The target is a GntR family transcriptional regulator from Actinomadura.

Target sequence: MLITIDETLNIPLADQIAAAVRGAVIRGDFAPGDRLPPAREVATALGVNLHTVLRGYQQLREEGLVDMRRGRATTIAASADAAGLAITEHIRSLVDLARRSGLDEHDLHTAISRAFGTT

Starting nanobody, numbered sequentially along the chain: QVQLQESGGGLVQAGGSLRLSCAASGRTDSIYFMGWFRQAPGKEREFVAAINWDSGRAKYVDSVKGRFTISRDNSKNTVYLEMNSLKPEDTAVYYCGALGLSLFPVSEPGSYDYWGQGTQVTVSS

Predicted complex (target, then binder):
Amino acid sequence: MLITIDETLNIPLADQIAAAVRGAVIRGDFAPGDRLPPAREVATALGVNLHTVLRGYQQLREEGLVDMRRGRATTIAASADAAGLAITEHIRSLVDLARRSGLDEHDLHTAISRAFGTT
Amino acid sequence: QVQLQESGGGLVQAGGSLRLSCAASGRTDSIYFMGWFRQAPGKEREFVAAINWDSGRAKYVDSVKGRFTISRDNSKNTVYLEMNSLKPEDTAVYYCGALGLSLFPVSEPGSYDYWGQGTQVTVSS
């Protein structure tokens, strides 16, 4: 399946690009030290503004997932933790589902505690 | 705009070895990953191995780890799959694929923009 940017979504394009990079790290397609595609090449391939791709890369840098330095290729940070990143993404999805279902934080704590107890 | 040509398939006894090659030509400067997939009769094309063209880092399906090695020679625009300790279960048509946008999952055939014609590997017991 191709990764696509969907301008009709109510998600900023930069956030979609950052999510695609996070997914690539979670899947193990990229590992610490690996170079990301140059932002200009991504912009051309996706048909989006270069500044949008750079904004997505900047967000990843602020999260500690990539190293962006002047005059150097953007790389996956040495401290990147694919397992921790995957857990964080699953928690985000869980919280979103809980909110749509009328569950609160206490309900989630109870469910998590129960899950640890059953296995 | 990228053309891929596989070679090196054939018939081999179980426990034997083969080396597959995939030569890329055309607009090869846009390739970020090269991958090997295989398709047995009646089955879907499945992931075998992929290599990051820039770093040389490889990824394998679990069933081939320790037996298969993917490598590349950037000067020849060629990727290789060295297959050792072959089993009858490895019998399939092996396809080389090229992925231009490296943000797509390397283990999904749908991520790949270009494909070779395939080369048959048959492992007899």

Every structure and binding outcome here is computed, not measured.

The first design pairs Arg57Gln with Leu103Arg, which greatly weakens predicted affinity. Binder Arg57 in CDR2 forms a salt bridge with target Asp34, while Leu103 in CDR3 rests against target Ile3 and Val21. The variant has no reliable binding pose. Losing the bridge or pushing a charge against hydrophobic residues could each explain that.

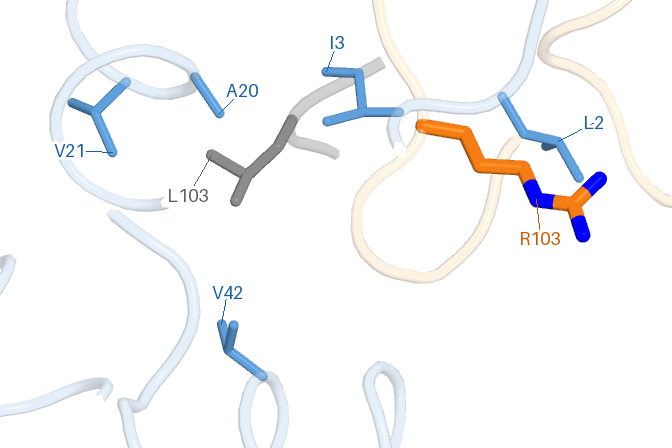
Leu103Arg laid onto the earlier pose near target Ile3, Ala20 and Val21, with the old side chain gray, the new one orange and target residues blue. The close-ups each come from a single predicted structure, whose polar contacts are dashed; the text counts only contacts that most of the models share.

With Tyr32Thr in CDR1, the modelled interaction keeps about the same strength, so the starting sequence remains the working design. Tyrosine lies against target Pro37 and hydrogen-bonds to Glu41. Threonine only grazes Phe30 and Pro37, though binder Phe33 picks up target Asp29. The bond to Glu41 seems dispensable.

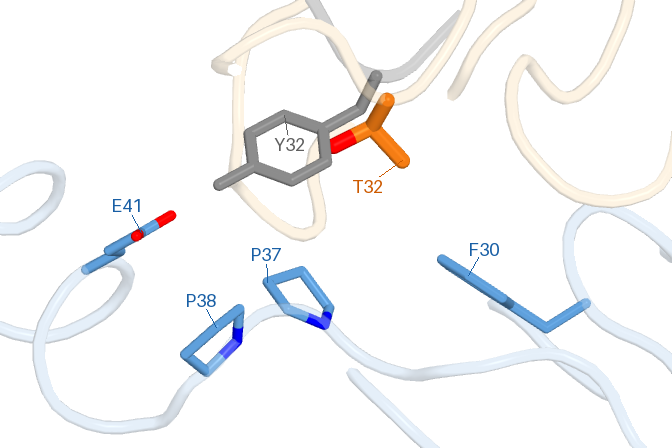
Tyr32Thr beside target Phe30, Pro37 and Glu41.

Phe33Lys, next door, is a predicted loss for binding. The original ring leans on target Phe30, and with lysine the complex cannot be placed with confidence. Perhaps lysine gives up that contact without supplying a useful replacement.

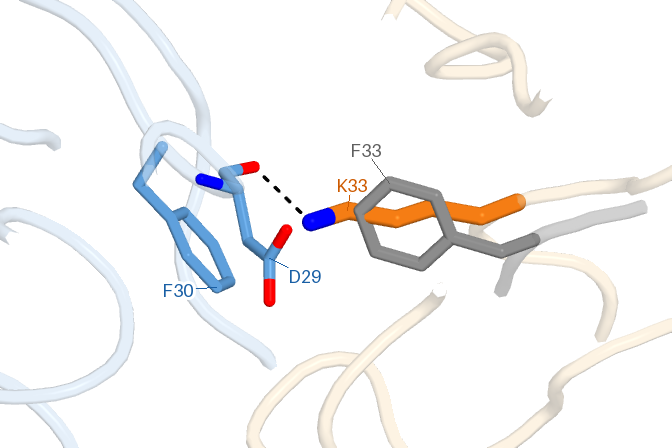
Phe33Lys near target Asp29 and Phe30.

The Ser55Tyr variant is expected to engage the target less strongly than the working design. This CDR2 serine just brushes target Asp34, and tyrosine leaves the pose uncertain. A bulky ring may be awkward so close to the binder's salt bridges.

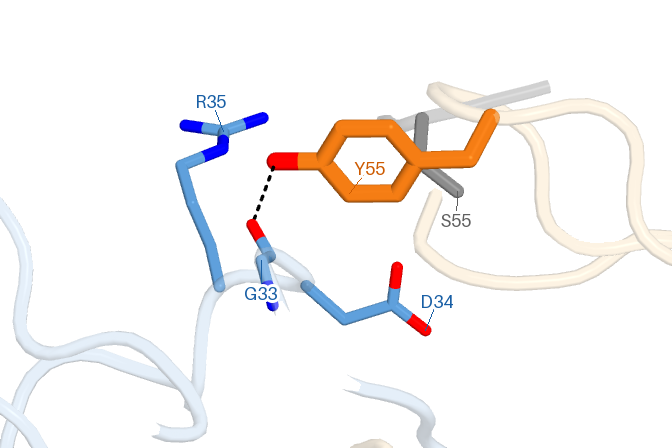
Ser55Tyr near target Gly33, Asp34 and Arg35.

Once Tyr32Phe is made, the binder's computed grip is about as tight as before, and the substitution is not kept. Removing the hydroxyl removes the bond to target Glu41, while the ring meets Pro37 and Pro38. Again, that hydrogen bond appears to matter little.

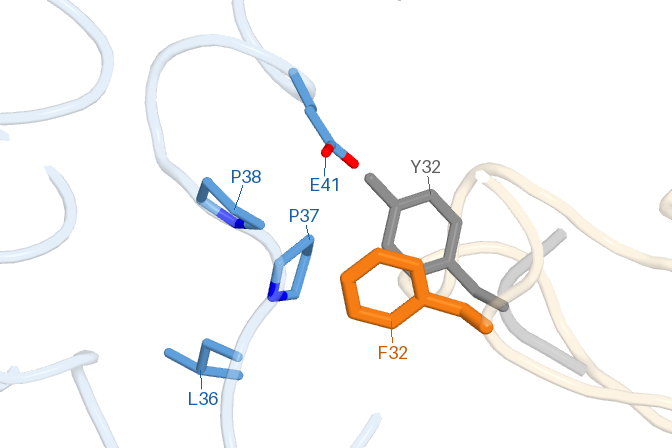
Tyr32Phe with target Pro37, Pro38 and Glu41.

Carrying Phe33Ile and Pro105Leu, the binder is predicted to bind far more loosely. Phe33 contacts target Phe30, Pro105 in CDR3 sits against target Arg27, and no dependable pose survives their replacement. Losing proline's rigidity may unsettle the loop, but the effects cannot be separated.

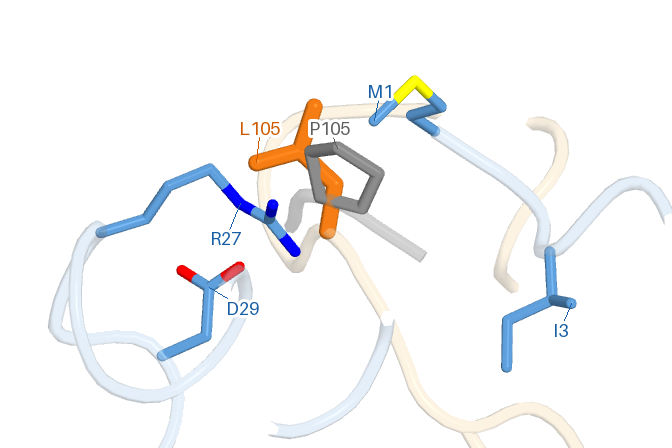
Pro105Leu near target Ile3, Arg27 and Asp29.

Arg57Lys weakens predicted affinity. Arginine touches target Ala31 and pairs with Asp34, whereas lysine yields no trustworthy pose. Charge alone apparently is not enough, and arginine's reach and flat, multiply bonding tip probably matter.

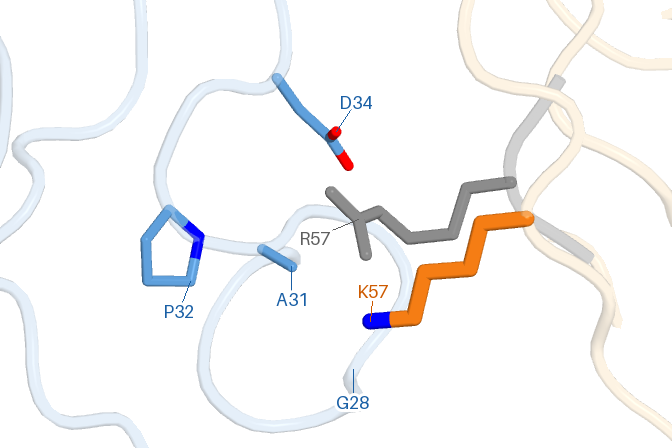
Arg57Lys near target Ala31 and Asp34.

With Tyr32Trp, the modelled interaction gains strength, and this becomes the working design. Tyrosine's bond to target Glu41 goes, but tryptophan spreads across Arg35, Leu36, Pro37 and Pro38. Since threonine and phenylalanine change little, the benefit probably comes from the larger ring covering more of this loop.

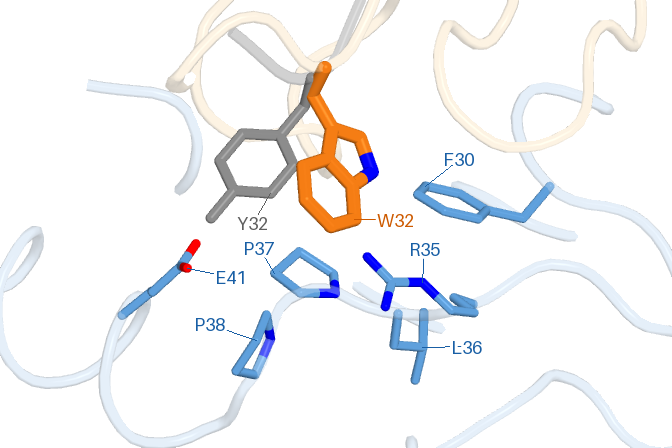
Tyr32Trp with target Arg35, Leu36, Pro37, Pro38 and Glu41.

The combination of Asp54Glu, Ser55Phe and Ser102Gly is a computed loss for binding. Glu54 preserves the aspartate's salt bridge to target Arg35, and Phe55 presses on Asp34 and Arg35 where serine hardly reached. In CDR3, Gly102 makes only glancing contact, like the serine before it. These contacts do not explain the drop, though it echoes the earlier result with a ring at binder position 55.

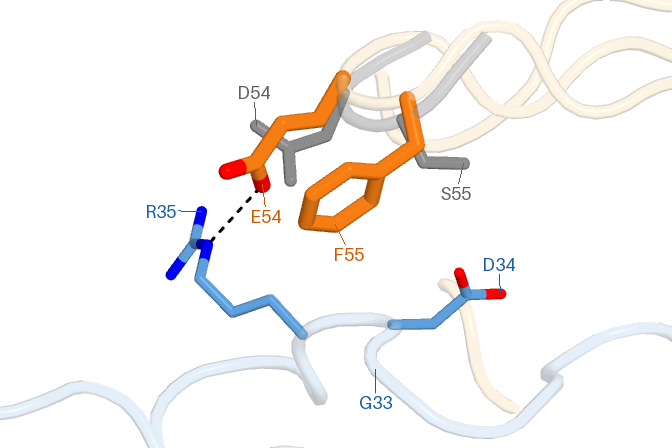
Asp54Glu and Ser55Phe beside target Gly33, Asp34 and Arg35.

The Ser111Arg variant is predicted to engage the target less strongly than the working design. This CDR3 position trades a faint touch on target Leu2 for one on Thr4. Binder Leu101 also gains contact with target Pro37, and binder Phe104 with Thr4, so the contacts offer no clear cause.

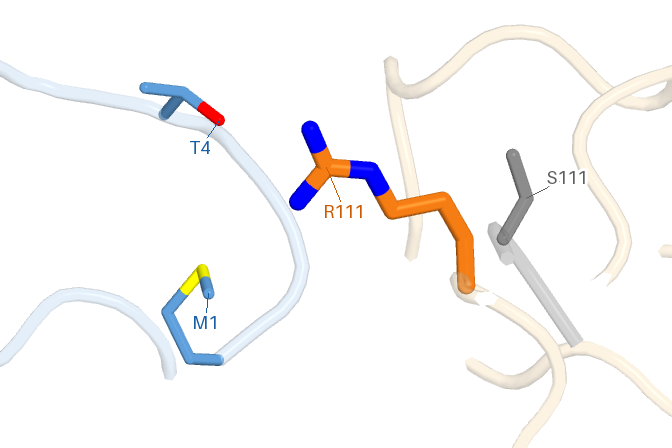
Ser111Arg near target Met1 and Thr4.

Once Phe104Asp and Val106Thr are made in CDR3, the binder is expected to grip more tightly, and both enter the working design. Phe104 simply rests on target Leu2, while aspartate lies along Met1, Leu2 and Ile3 and hydrogen-bonds to the Leu2 and Ile3 backbone. A carboxylate suits exposed backbone NH groups, even on hydrophobic residues. Thr106 keeps valine's backbone bond to target Asp29 and adds one from its side chain. Either substitution could be responsible.

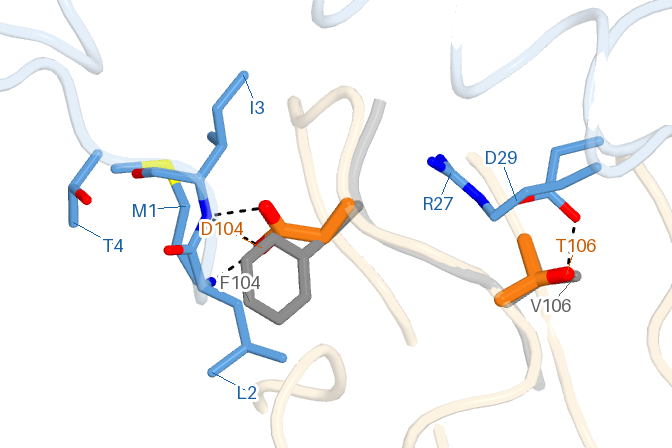
Phe104Asp and Val106Thr with target Met1, Leu2, Ile3 and Asp29.

With Phe33Arg and Leu101Trp, predicted binding is much looser. Phe33 sits against target Phe30, and Leu101 in CDR3 only skims Met1 and Ala45. The variant has no convincing pose, so the two larger side chains may not be accommodated in this version of the binder.

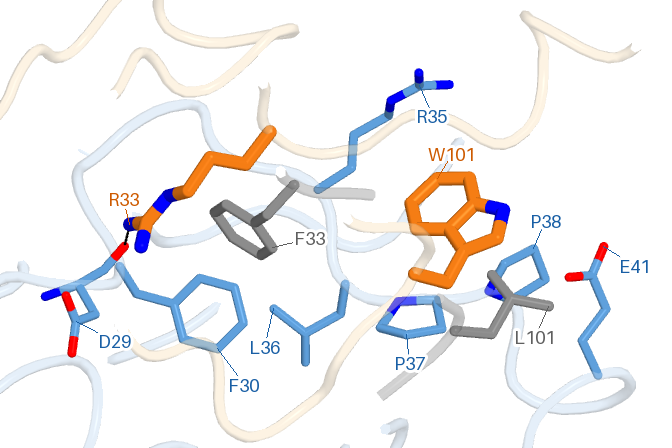
Leu101Trp and Phe33Arg near target Asp29, Phe30, Pro37 and Glu41.

Ser102Ala together with Thr106Val improves predicted affinity, and the working design takes both. Ser102 grazes target Pro37, and alanine makes no lasting contact. Restoring valine drops the side-chain bond to target Asp29 but retains the backbone one, so threonine's hydroxyl looks unnecessary. The gain is not evident from the contacts, though the net change from before threonine was introduced is just Asp104 and Ala102.

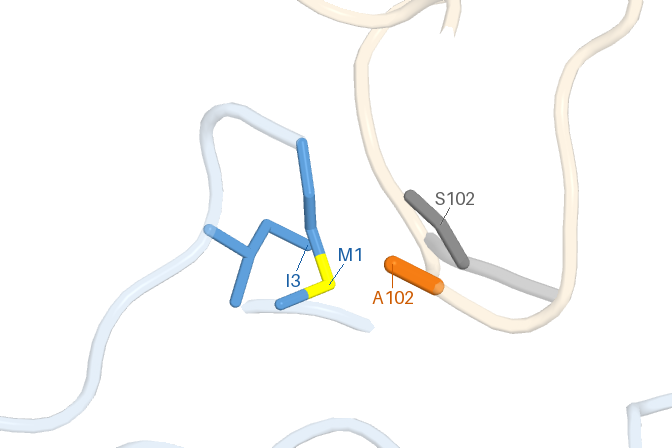
Ser102Ala with target Met1 and Ile3.

With Val106Pro, the modelled interaction loses a great deal of strength. Valine nestles against target Asp29 and bonds to it through its own backbone, as threonine does. Proline has no backbone NH to donate and constrains the loop, which plausibly explains why no credible pose emerges.

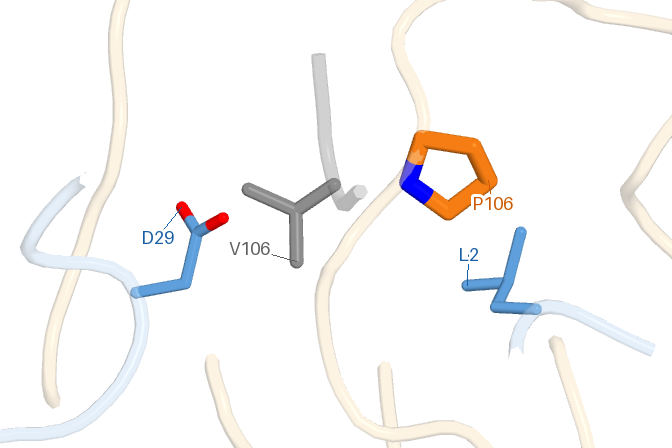
Val106Pro near target Leu2 and Asp29.

Lys59Trp plus Gly110Trp is a large predicted loss for binding. Lys59 in CDR2 forms a salt bridge with target Asp29 and bonds to the Arg27 backbone. Tryptophan contacts Gly28 and Asp29 and bonds to the Gly28 backbone, but cannot pair charges. In CDR3, Trp110 loses glycine's backbone-to-backbone bond with target Met1. Binder Asp104 also slips off Met1, and binder Glu108 off Leu2, so the damage may be shared.

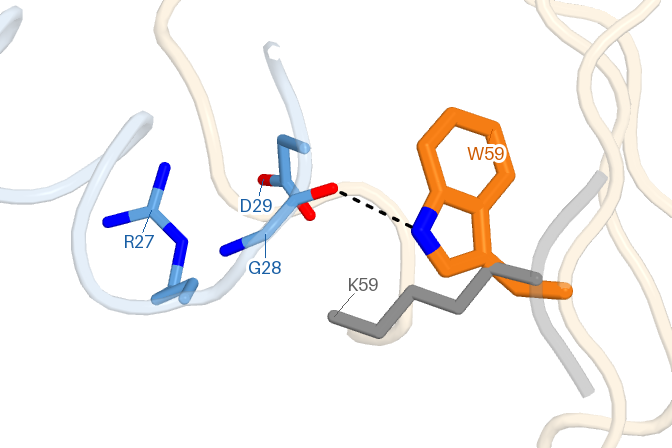
Lys59Trp beside target Arg27, Gly28 and Asp29.

The variant with Phe33Arg, Gly100His and Leu101Trp is predicted to engage the target more strongly, and becomes the working design. Arg33 exchanges the contact with target Phe30 for Asp29, bonding to its backbone. Where leucine meets target Ala45, Trp101 reaches a hydrophobic patch of Met1, Val42, Ala45 and Leu46, and bonds to the Ile3 backbone. Binder Pro105 gains target Leu2 and Ile3, while some contacts go, including binder Gly110's bond to Met1.

Like glycine, His100 has no stable target contact. Yet the same arginine and tryptophan fared badly without it, when the binder also had Ser102 and Thr106. Histidine, those other differences, or both may shape CDR3 so that the pair fits.

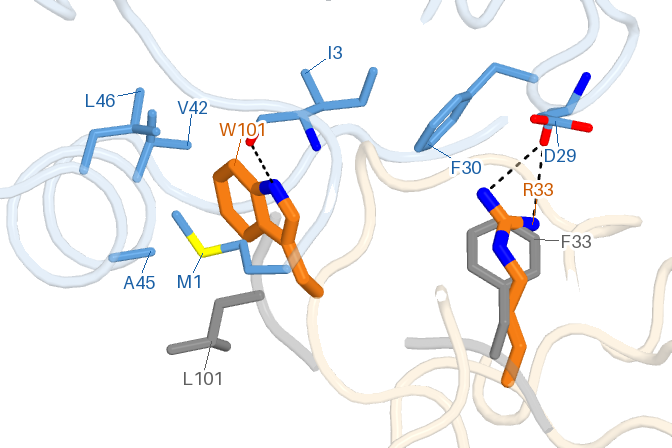
Leu101Trp and Phe33Arg with target Met1, Ile3, Asp29, Val42, Ala45 and Leu46.

This is the best design overall, with a confidently modelled interface and far better predicted binding than the start. It carries Tyr32Trp, Phe33Arg, Gly100His, Leu101Trp, Ser102Ala and Phe104Asp.

Final sequence: QVQLQESGGGLVQAGGSLRLSCAASGRTDSIWRMGWFRQAPGKEREFVAAINWDSGRAKYVDSVKGRFTISRDNSKNTVYLEMNSLKPEDTAVYYCGALHWALDPVSEPGSYDYWGQGTQVTVSS

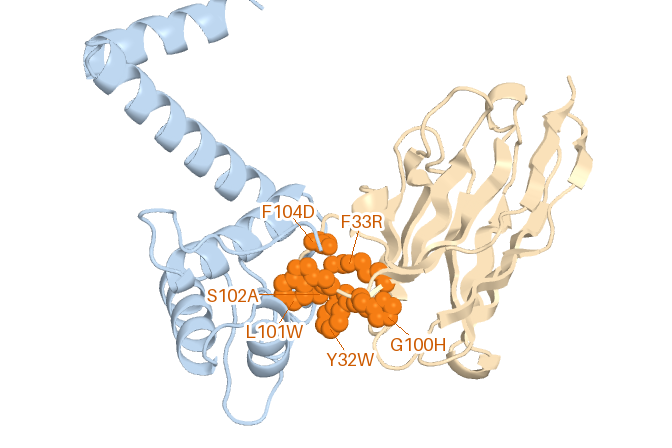
The whole final complex, with the target pale blue, the binder pale orange and side chains that differ from the start as orange spheres.

For this target, the predictions favor a binder that matches its charged loop: Asp54 opposite target Arg35, arginine specifically at 57 opposite Asp34, and Lys59 opposite Asp29. They favor broad nonpolar cover nearby, with Trp32 over target Leu36 and Pro37, and Leu103 against Val21 and Phe30. In CDR3, they favor Asp104 bonding to the target's N-terminal backbone, Pro105 against Arg27, and a residue at 106 whose backbone can bond to Asp29. Trp101 on the target's Val42, Ala45 and Leu46 patch and Arg33 at Asp29 are favored only in the company of His100, Ala102 and Val106.

The predictions argue against lysine at binder positions 33 or 57, aromatic rings at 55, proline at 106 and arginine at 111. Charge at 103 and tryptophan at 59 or 110 also look risky, though each was tried only alongside another substitution.